Student: The target is a carrier domain-containing protein from Actinomycetes: MTTTDSIRKYLEDRFLFEFDDSITPDTDLFKAGVIDSFGYVRMMKFLESEFSVKITSEDILTNVFVSLNAIDGFVQKKISAS

The starting design is an antibody Fv: VH: QVQLQESGPGLVKPSETLSLTCTVSGFSHKRIVIHWVRQAPGKGLEWLGVIARDGETAYNTPFTSRLTISVDTSKNQFSLKLSSVTAADTAVYYCARELGYALPHWGQGTLVTVSS VL: EIVLTQSPDFQSVTPKEKVTITCRASQSISYLLHWYQQKPDQSPKLLIKHADELESGIPSRFSGSGSGTDFTLTINSLEAEDAATYYCQQPILVLATFGQGTKLEIK

In silico complex, binder last:
């Protein structure tokens, strides 16, 4: 299962939606109302555990992870740097 | 048309527990995140805590020992309990629903006075 | 913890004037800042979300700008009904915080 597939499945399961023509991998999930403030924190913990990466407060403040593709790009960068 | 209504006693004695209920109508349970905010007379807004639809909570640090927020999603009812109250807890208490990280829907607020 | 500091605390203003209120965050919060209006004895009302998105039903004389740490609420051509207290708010890491408020009074 790819990194993208794992993140997509998590988002769909946690927030009870499916990616489709209206909610795409580039959709801003906060502006779309798909994800909430608790969902953001839980997603960060999921990413740390699933991909064995560390996400700091500085990472969060400098990288606003608003879409599936943005989250995936951040995770790929973290995996590569470790 | 989301509507929120706070309810509870208007007067609470010092050292007792303040208990409030927020009843929410006009939307489904699936994406309910409720914040509690209070405002002392003549003062600014003070965030107390938040609850997600699955019962997970977070509290503002000064309140972690005294504050309990809970939910009954089958009734769309959210509860706040603040223990060991003093006169400093006198405030208008609001519940507000989160959408897109913002708080577009607020209850009317309910005044709670802590007095002997 | 993220602290929001508003300026000014209080301003006496004249109708038709342009009014600018600022909010400074102690750390970068990207665009995740909202503005609320509260009139006496009323609940807060959302004006601007995500720094610059006008909420539905809010008059176009209100606008927001900024990102990172420095944010501005602007009222272009103030009306008497805009006498209120204005709050900025950030929701980062679930621990929402409000600025201390800016009170506008009409002269």
């Amino acid at each position: 299962m790819t990194t993208t597939d794992s993140i997509r499945k998590y988002l769909e399961d946690r927030f009870l939606f499916e990616f489709d023509d209206s909610i795409t991998p580039d959709t801003d999930l906060f502006k779309a109302g798909v994800i909430d403030s608790f969902g953001y924190v839980r997603m960060m913990k999921f990413l740390e555990s699933e991909f064995s990466v560390k996400i700091t407060s500085e990472d969060i403040l400098t990288n606003v992870f608003v879409s599936l593709n943005a989250i995936d790009g951040f995770v790929q960068k973290k995996i590569s740097a470790s | 048309q989301v509507q929120l209504q706070e309810s509870g006693p208007g007067l609470v004695k010092p050292s007792e527990t303040l208990s409030l209920t927020c009843t929410v109508s006009g939307f489904s349970h699936k994406r309910i995140v409720i914040h509690w905010v209070r405002q002392a007379p003549g003062k600014g807004l003070e965030w107390l805590g938040v609850i997600a639809r699955d019962g997970e909570t977070a509290y503002n640090t000064p309140f972690t020992s005294r504050l309990t927020i809970s939910v009954d999603t089958s009734k769309n009812q959210f509860s706040l309990k603040l223990s060991s109250v003093t006169a400093a807890d006198t405030a208008v208490y609001y519940c507000a629903r989160e959408l897109g990280y913002a708080l577009p829907h607020w209850g009317q607020g309910t005044l709670v006075t802590v007095s002997s | 913890e993220i602290v929001l500091t508003q300026s000014p605390d209080f301003q006496s203003v004249t109708p038709k004037e342009k009014v600018t209120i600022t909010c400074r965050a102690s750390q970068s919060i990207s665009y995740l800042l909202h503005w609320y209006q509260q009139k006496p004895d009323q609940s807060p009302k959302l004006l601007i979300k995500h720094a610059d998105e006008l909420e539905s039903g809010i008059p176009s004389r209100f606008s927001g700008s900024g990102s990172g740490t420095d944010f501005t609420l602007t009222i272009n051509s103030l009306e008497a009904e805009d006498a209120a207290t204005y709050y900025c708010q950030q929701p980062i890491l679930v621990l929402a915080t409000f600025g201390q408020g800016t009170k506008l009074e009409i002269k």

How does it sit?

Tutor: Every structure and every effect on binding here is a computed prediction, not a measurement. Binder residues carry HC or LC for heavy or light chain, numbered sequentially along each; unprefixed residues are the target's.

CDR-H2 surrounds target F38 with HC V50, HC A52, HC E56 and HC A58, while HC D54 and HC E56 form salt bridges with R42. In CDR-H3, HC E98 hydrogen-bonds to S37 and HC Y101 lies against F30. The light chain covers K31 and the hydrophobic I60, L61 and V64.

Student: I'm curious whether HC T57->M leaves the target bound more firmly than the starting baseline does.

Tutor: No, just as firmly, by prediction. Either side chain at this CDR-H2 position only grazes F38, so methionine's extra hydrophobic surface probably goes unused. The baseline stays.

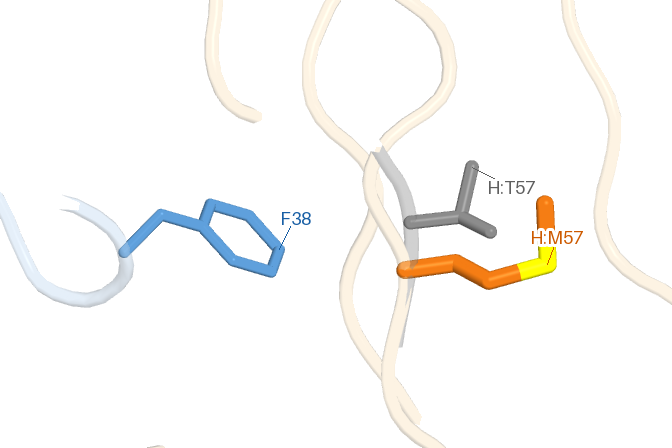
HC T57->M beside target F38, with the old side chain gray, the new one orange and target residues blue. Here and below, any dashes link polar atoms that lie close in one sampled model; a bond that most other predictions lack is treated as absent in the text.

Student: Does the HC L99->E variant retain less affinity than the baseline?

Tutor: No, its predicted affinity is about the same. This CDR-H3 leucine only brushes G33, and glutamate finds no lasting partner, so there seems little to lose. The edit is dropped.

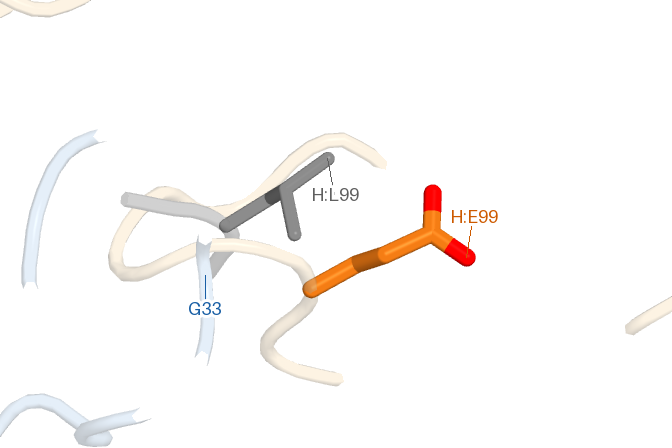
HC L99->E near target G33.

Student: What happens to binding with HC E98->Q, LC S30->R and LC I92->V?

Tutor: It is predicted to get far weaker. In the baseline, HC E98 hydrogen-bonds to the side chain and backbone of S37, LC S30 meets V64, and LC I92 meets L61. Neutral glutamine might accept those bonds less well, but the variant has no reliable pose, and no single edit can be blamed.

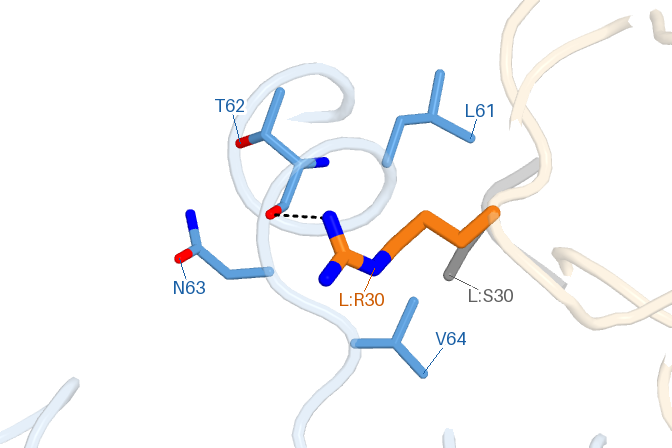
LC S30->R with target L61, T62, N63 and V64.

Student: Would HC A52->Y hold the target more firmly?

Tutor: No, less firmly, as modelled. The alanine sits against F38, and the tyrosine variant cannot be placed with confidence. A large ring plausibly crowds the space F38 occupies.

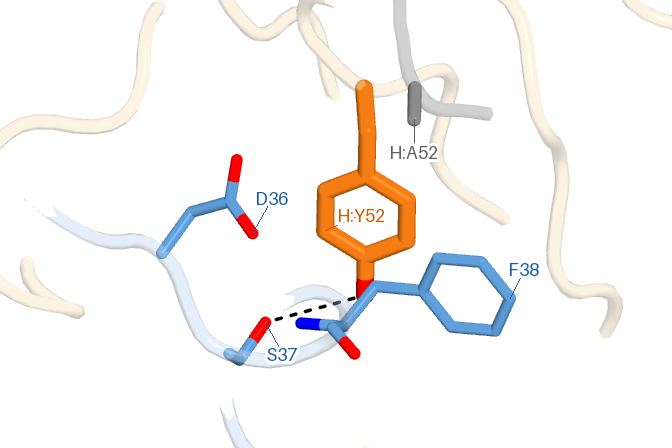
HC A52->Y with target D36, S37 and F38.

Student: Does LC I92->Q retain less affinity?

Tutor: No, about the same is expected. This CDR-L3 position loses its contact with L61, and LC V94 loses V41, suggesting that neither contact is essential. The baseline keeps isoleucine.

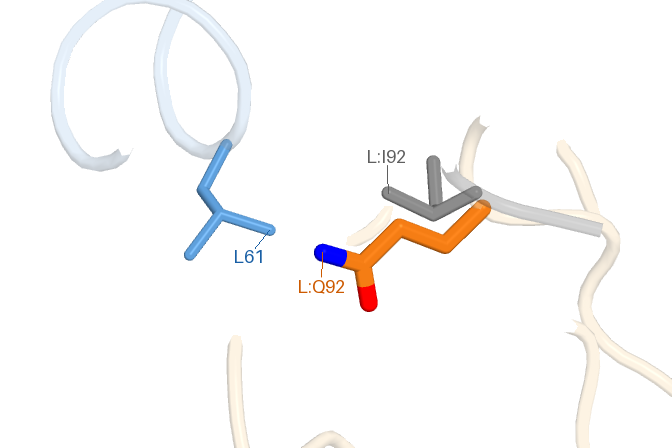
LC I92->Q beside target L61.

Student: What happens if we go with HC I51->F?

Tutor: Predicted binding gets weaker. The isoleucine hardly reaches F38, and the variant's pose is uncertain, so contacts don't explain it. Perhaps the bulkier ring disturbs the shape of CDR-H2.

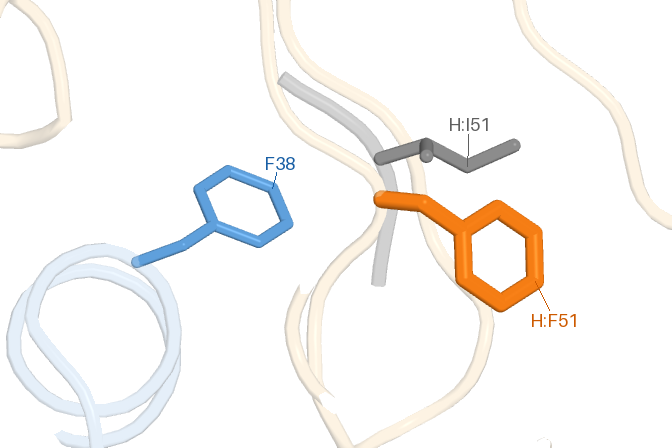
HC I51->F near target F38.

Student: I'd appreciate your insight on whether LC I92->L gives a firmer hold.

Tutor: No, the computed hold is about as firm. Leucine only skims L61, where isoleucine rests against it. As with glutamine, loosening this contact appears to cost little. The baseline is unchanged.

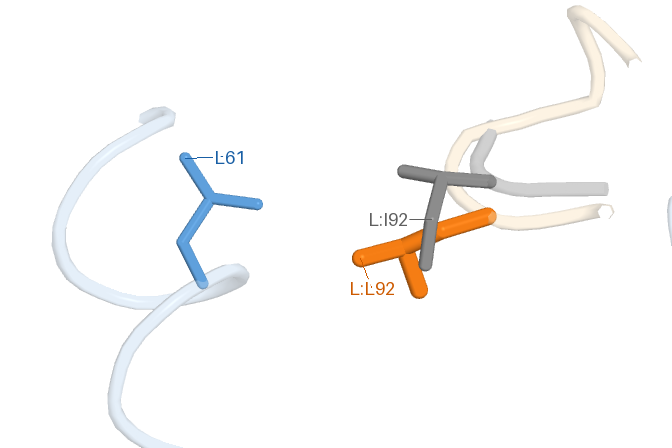
LC I92->L beside target L61.

Student: Does a variant with HC E98->R, LC S30->R and LC E53->R retain less affinity?

Tutor: Yes, far less is predicted, and no dependable pose emerges. The round replaces the glutamate that bonds to S37, the serine against V64, and the CDR-L2 glutamate paired with K31. Arginine cannot accept hydrogen bonds as glutamate does and could repel K31, though the three effects can't be separated.

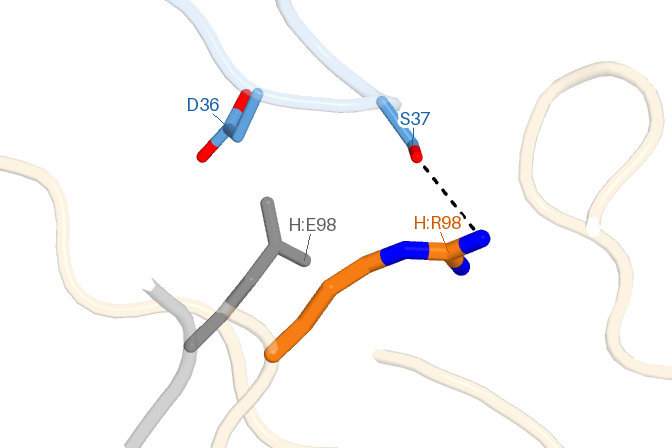
HC E98->R with target D36 and S37.

Student: What happens with HC A58->M, HC Y101->E and LC S28->Y?

Tutor: Nothing really; modelled binding is roughly unchanged. HC M58 still meets F38. HC E101 keeps F30 but gives up the tyrosine's contacts with D36, S37 and Y40. LC Y28 lies against L61 and T62, where serine only grazed L61. Gains may offset losses, or each may matter little. None is carried forward.

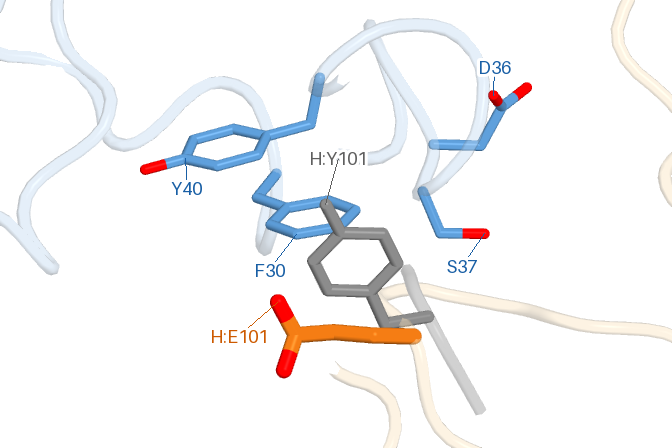
HC Y101->E with target F30, D36, S37 and Y40.

Student: Does HC Y101->F leave the target more firmly bound?

Tutor: No, just as firmly, in the prediction. Phenylalanine covers F30, D36, S37 and Y40 as tyrosine does, so the hydroxyl looks dispensable. The baseline stands.

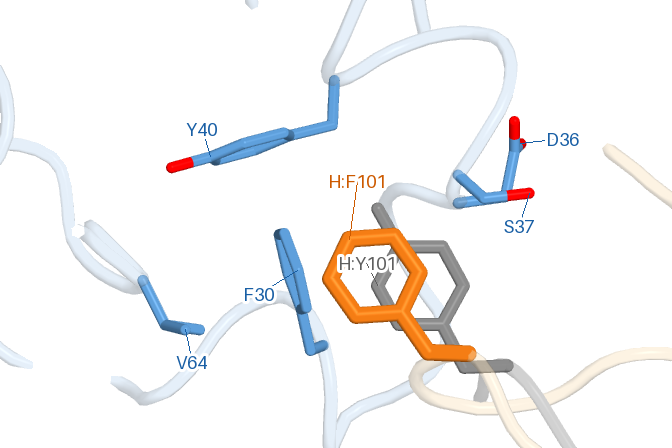
HC Y101->F with target F30, D36, S37, Y40 and V64.

Student: Is less affinity retained with HC E56->K, LC S30->Y and LC Y31->E?

Tutor: Yes, predicted affinity is far lower. In the baseline, HC E56 touches F38 and pairs with R42, LC S30 touches V64, and LC Y31 hydrogen-bonds to D28 while leaning on K31. Lysine near R42 and glutamate near D28 could both be repelled, but with combined edits and no trustworthy pose, that remains inference.

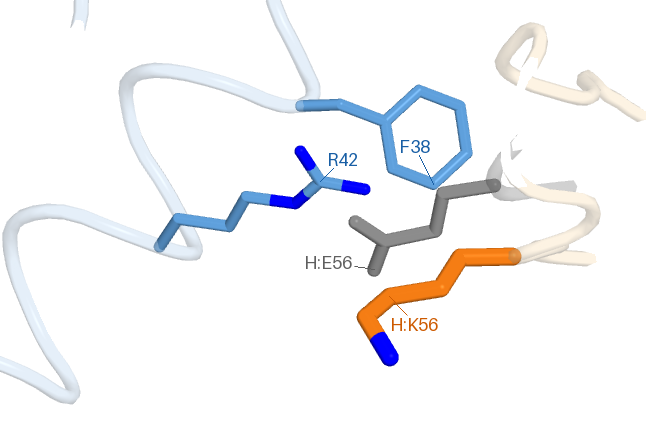
HC E56->K with target F38 and R42.

Student: What happens to binding with LC P91->N?

Tutor: It is predicted to improve, and this becomes the baseline. Both proline and asparagine only brush S37, so direct contact doesn't explain the gain. Elsewhere, LC L32 now reaches F30, while HC V33, HC E56 and HC A58 lose packing against D36, R42 and F38 respectively. Removing a rigid proline may let CDR-L3 and its neighbours settle differently.

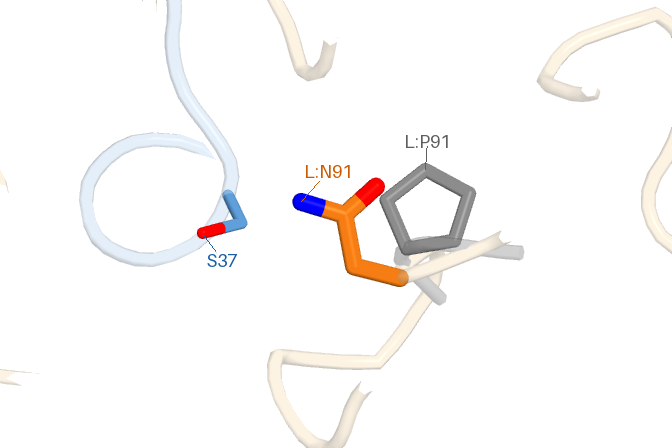
LC P91->N near target S37.

Student: I'm curious whether HC E56->D, HC Y101->H and LC I92->D bind the target more firmly than this new baseline.

Tutor: No, far less firmly, as computed. HC D56 keeps F38 and the R42 salt bridge, and HC H101 keeps F30, D36 and S37. LC D92 leaves L61 and just grazes Y40, LC S30 loses V64, and HC R31 comes near the like-charged R14. A charge beside the hydrophobic patch may cost more than neutral glutamine does there, but this round doesn't isolate that.

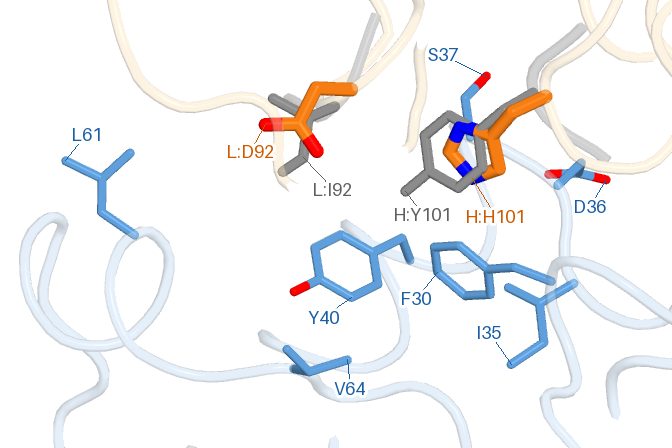
HC Y101->H and LC I92->D with target residues including F30, D36, S37, Y40 and L61.

Student: Does HC Y101->N retain less affinity than the baseline?

Tutor: No, it is predicted to hold more, and it joins LC P91->N in the baseline. Asparagine keeps F30 and drops the ring's contacts with D36 and S37, while HC V33 regains D36. A small neutral side chain may ease the fit here. Glutamate also touches only F30, without a gain, but it is charged and comes with other edits on an earlier baseline.

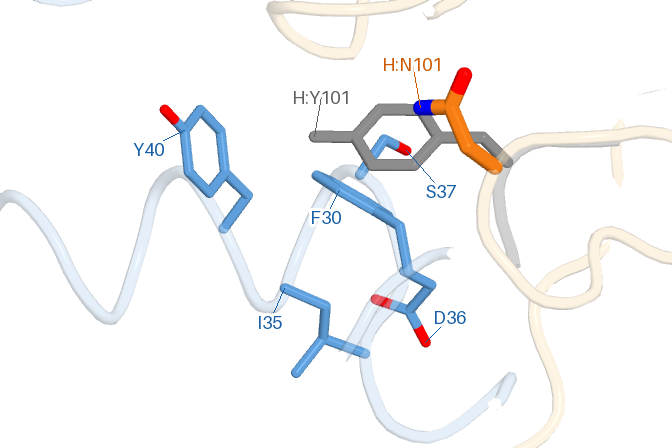
HC Y101->N with target F30, I35, D36, S37 and Y40.

Student: What happens if we go with HC S28->I, HC R53->T and LC L95->K?

Tutor: Predicted binding improves, and all three are kept. These positions, in CDR-H1, CDR-H2 and CDR-L3, make no steady target contact before or after. Elsewhere, HC R31 loses F15 and LC V94 loses V41, so contacts don't explain the gain. Loop shape or longer-range charge effects might, and no edit earns credit alone.

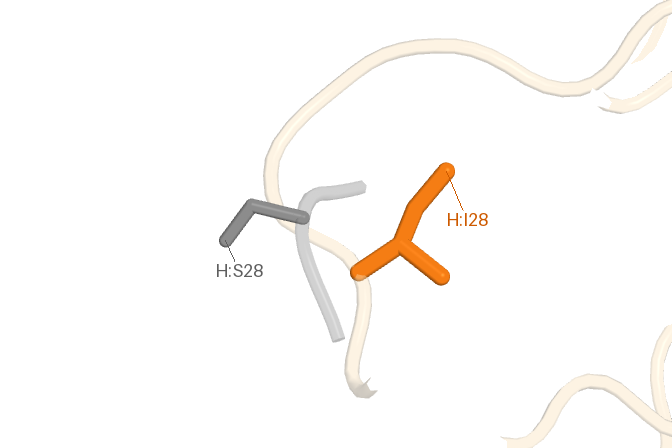
HC S28->I, with the old binder laid onto the new pose and no target residue close enough to draw.

Student: Which design comes out best overall?

Tutor: The one carrying LC P91->N, HC Y101->N, HC S28->I, HC R53->T and LC L95->K: VH: QVQLQESGPGLVKPSETLSLTCTVSGFIHKRIVIHWVRQAPGKGLEWLGVIATDGETAYNTPFTSRLTISVDTSKNQFSLKLSSVTAADTAVYYCARELGNALPHWGQGTLVTVSS VL: EIVLTQSPDFQSVTPKEKVTITCRASQSISYLLHWYQQKPDQSPKLLIKHADELESGIPSRFSGSGSGTDFTLTINSLEAEDAATYYCQQNILVKATFGQGTKLEIK

It is predicted to bind far better than the start, with a confidently modelled interface.

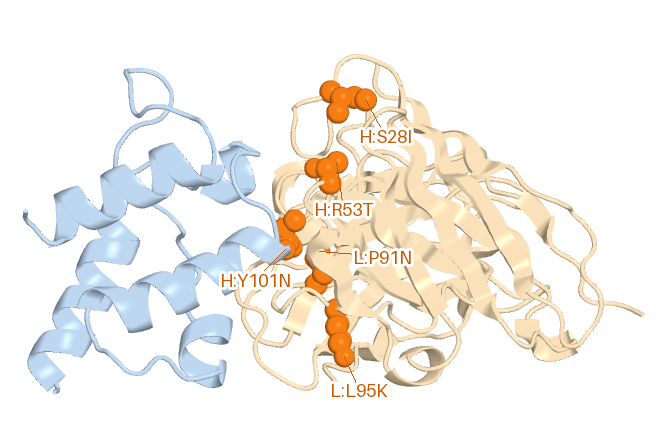
The whole final complex, with the target pale blue, the binder pale orange and side chains that differ from the start as orange spheres.

Student: So what does this target want from a binder?

Tutor: The predictions favor compact hydrophobic side chains around F38, at HC V33, HC V50, HC A52 and LC V94. They favor keeping HC E98 bonded to S37, an acid at HC 56 facing R42, and LC Y31 bonded to D28, although those positions change only in combined edits.

LC L32 covers F30, and LC I92 and LC L93 cover the I60 and L61 patch, with leucine or glutamine tolerated at LC 92. Asparagine is favored at LC 91 and HC 101, even though neither adds direct contact.

The predictions disfavor large rings at HC 51 and HC 52, and combinations that remove the acids facing S37, R42 or K31, or put a charge beside L61.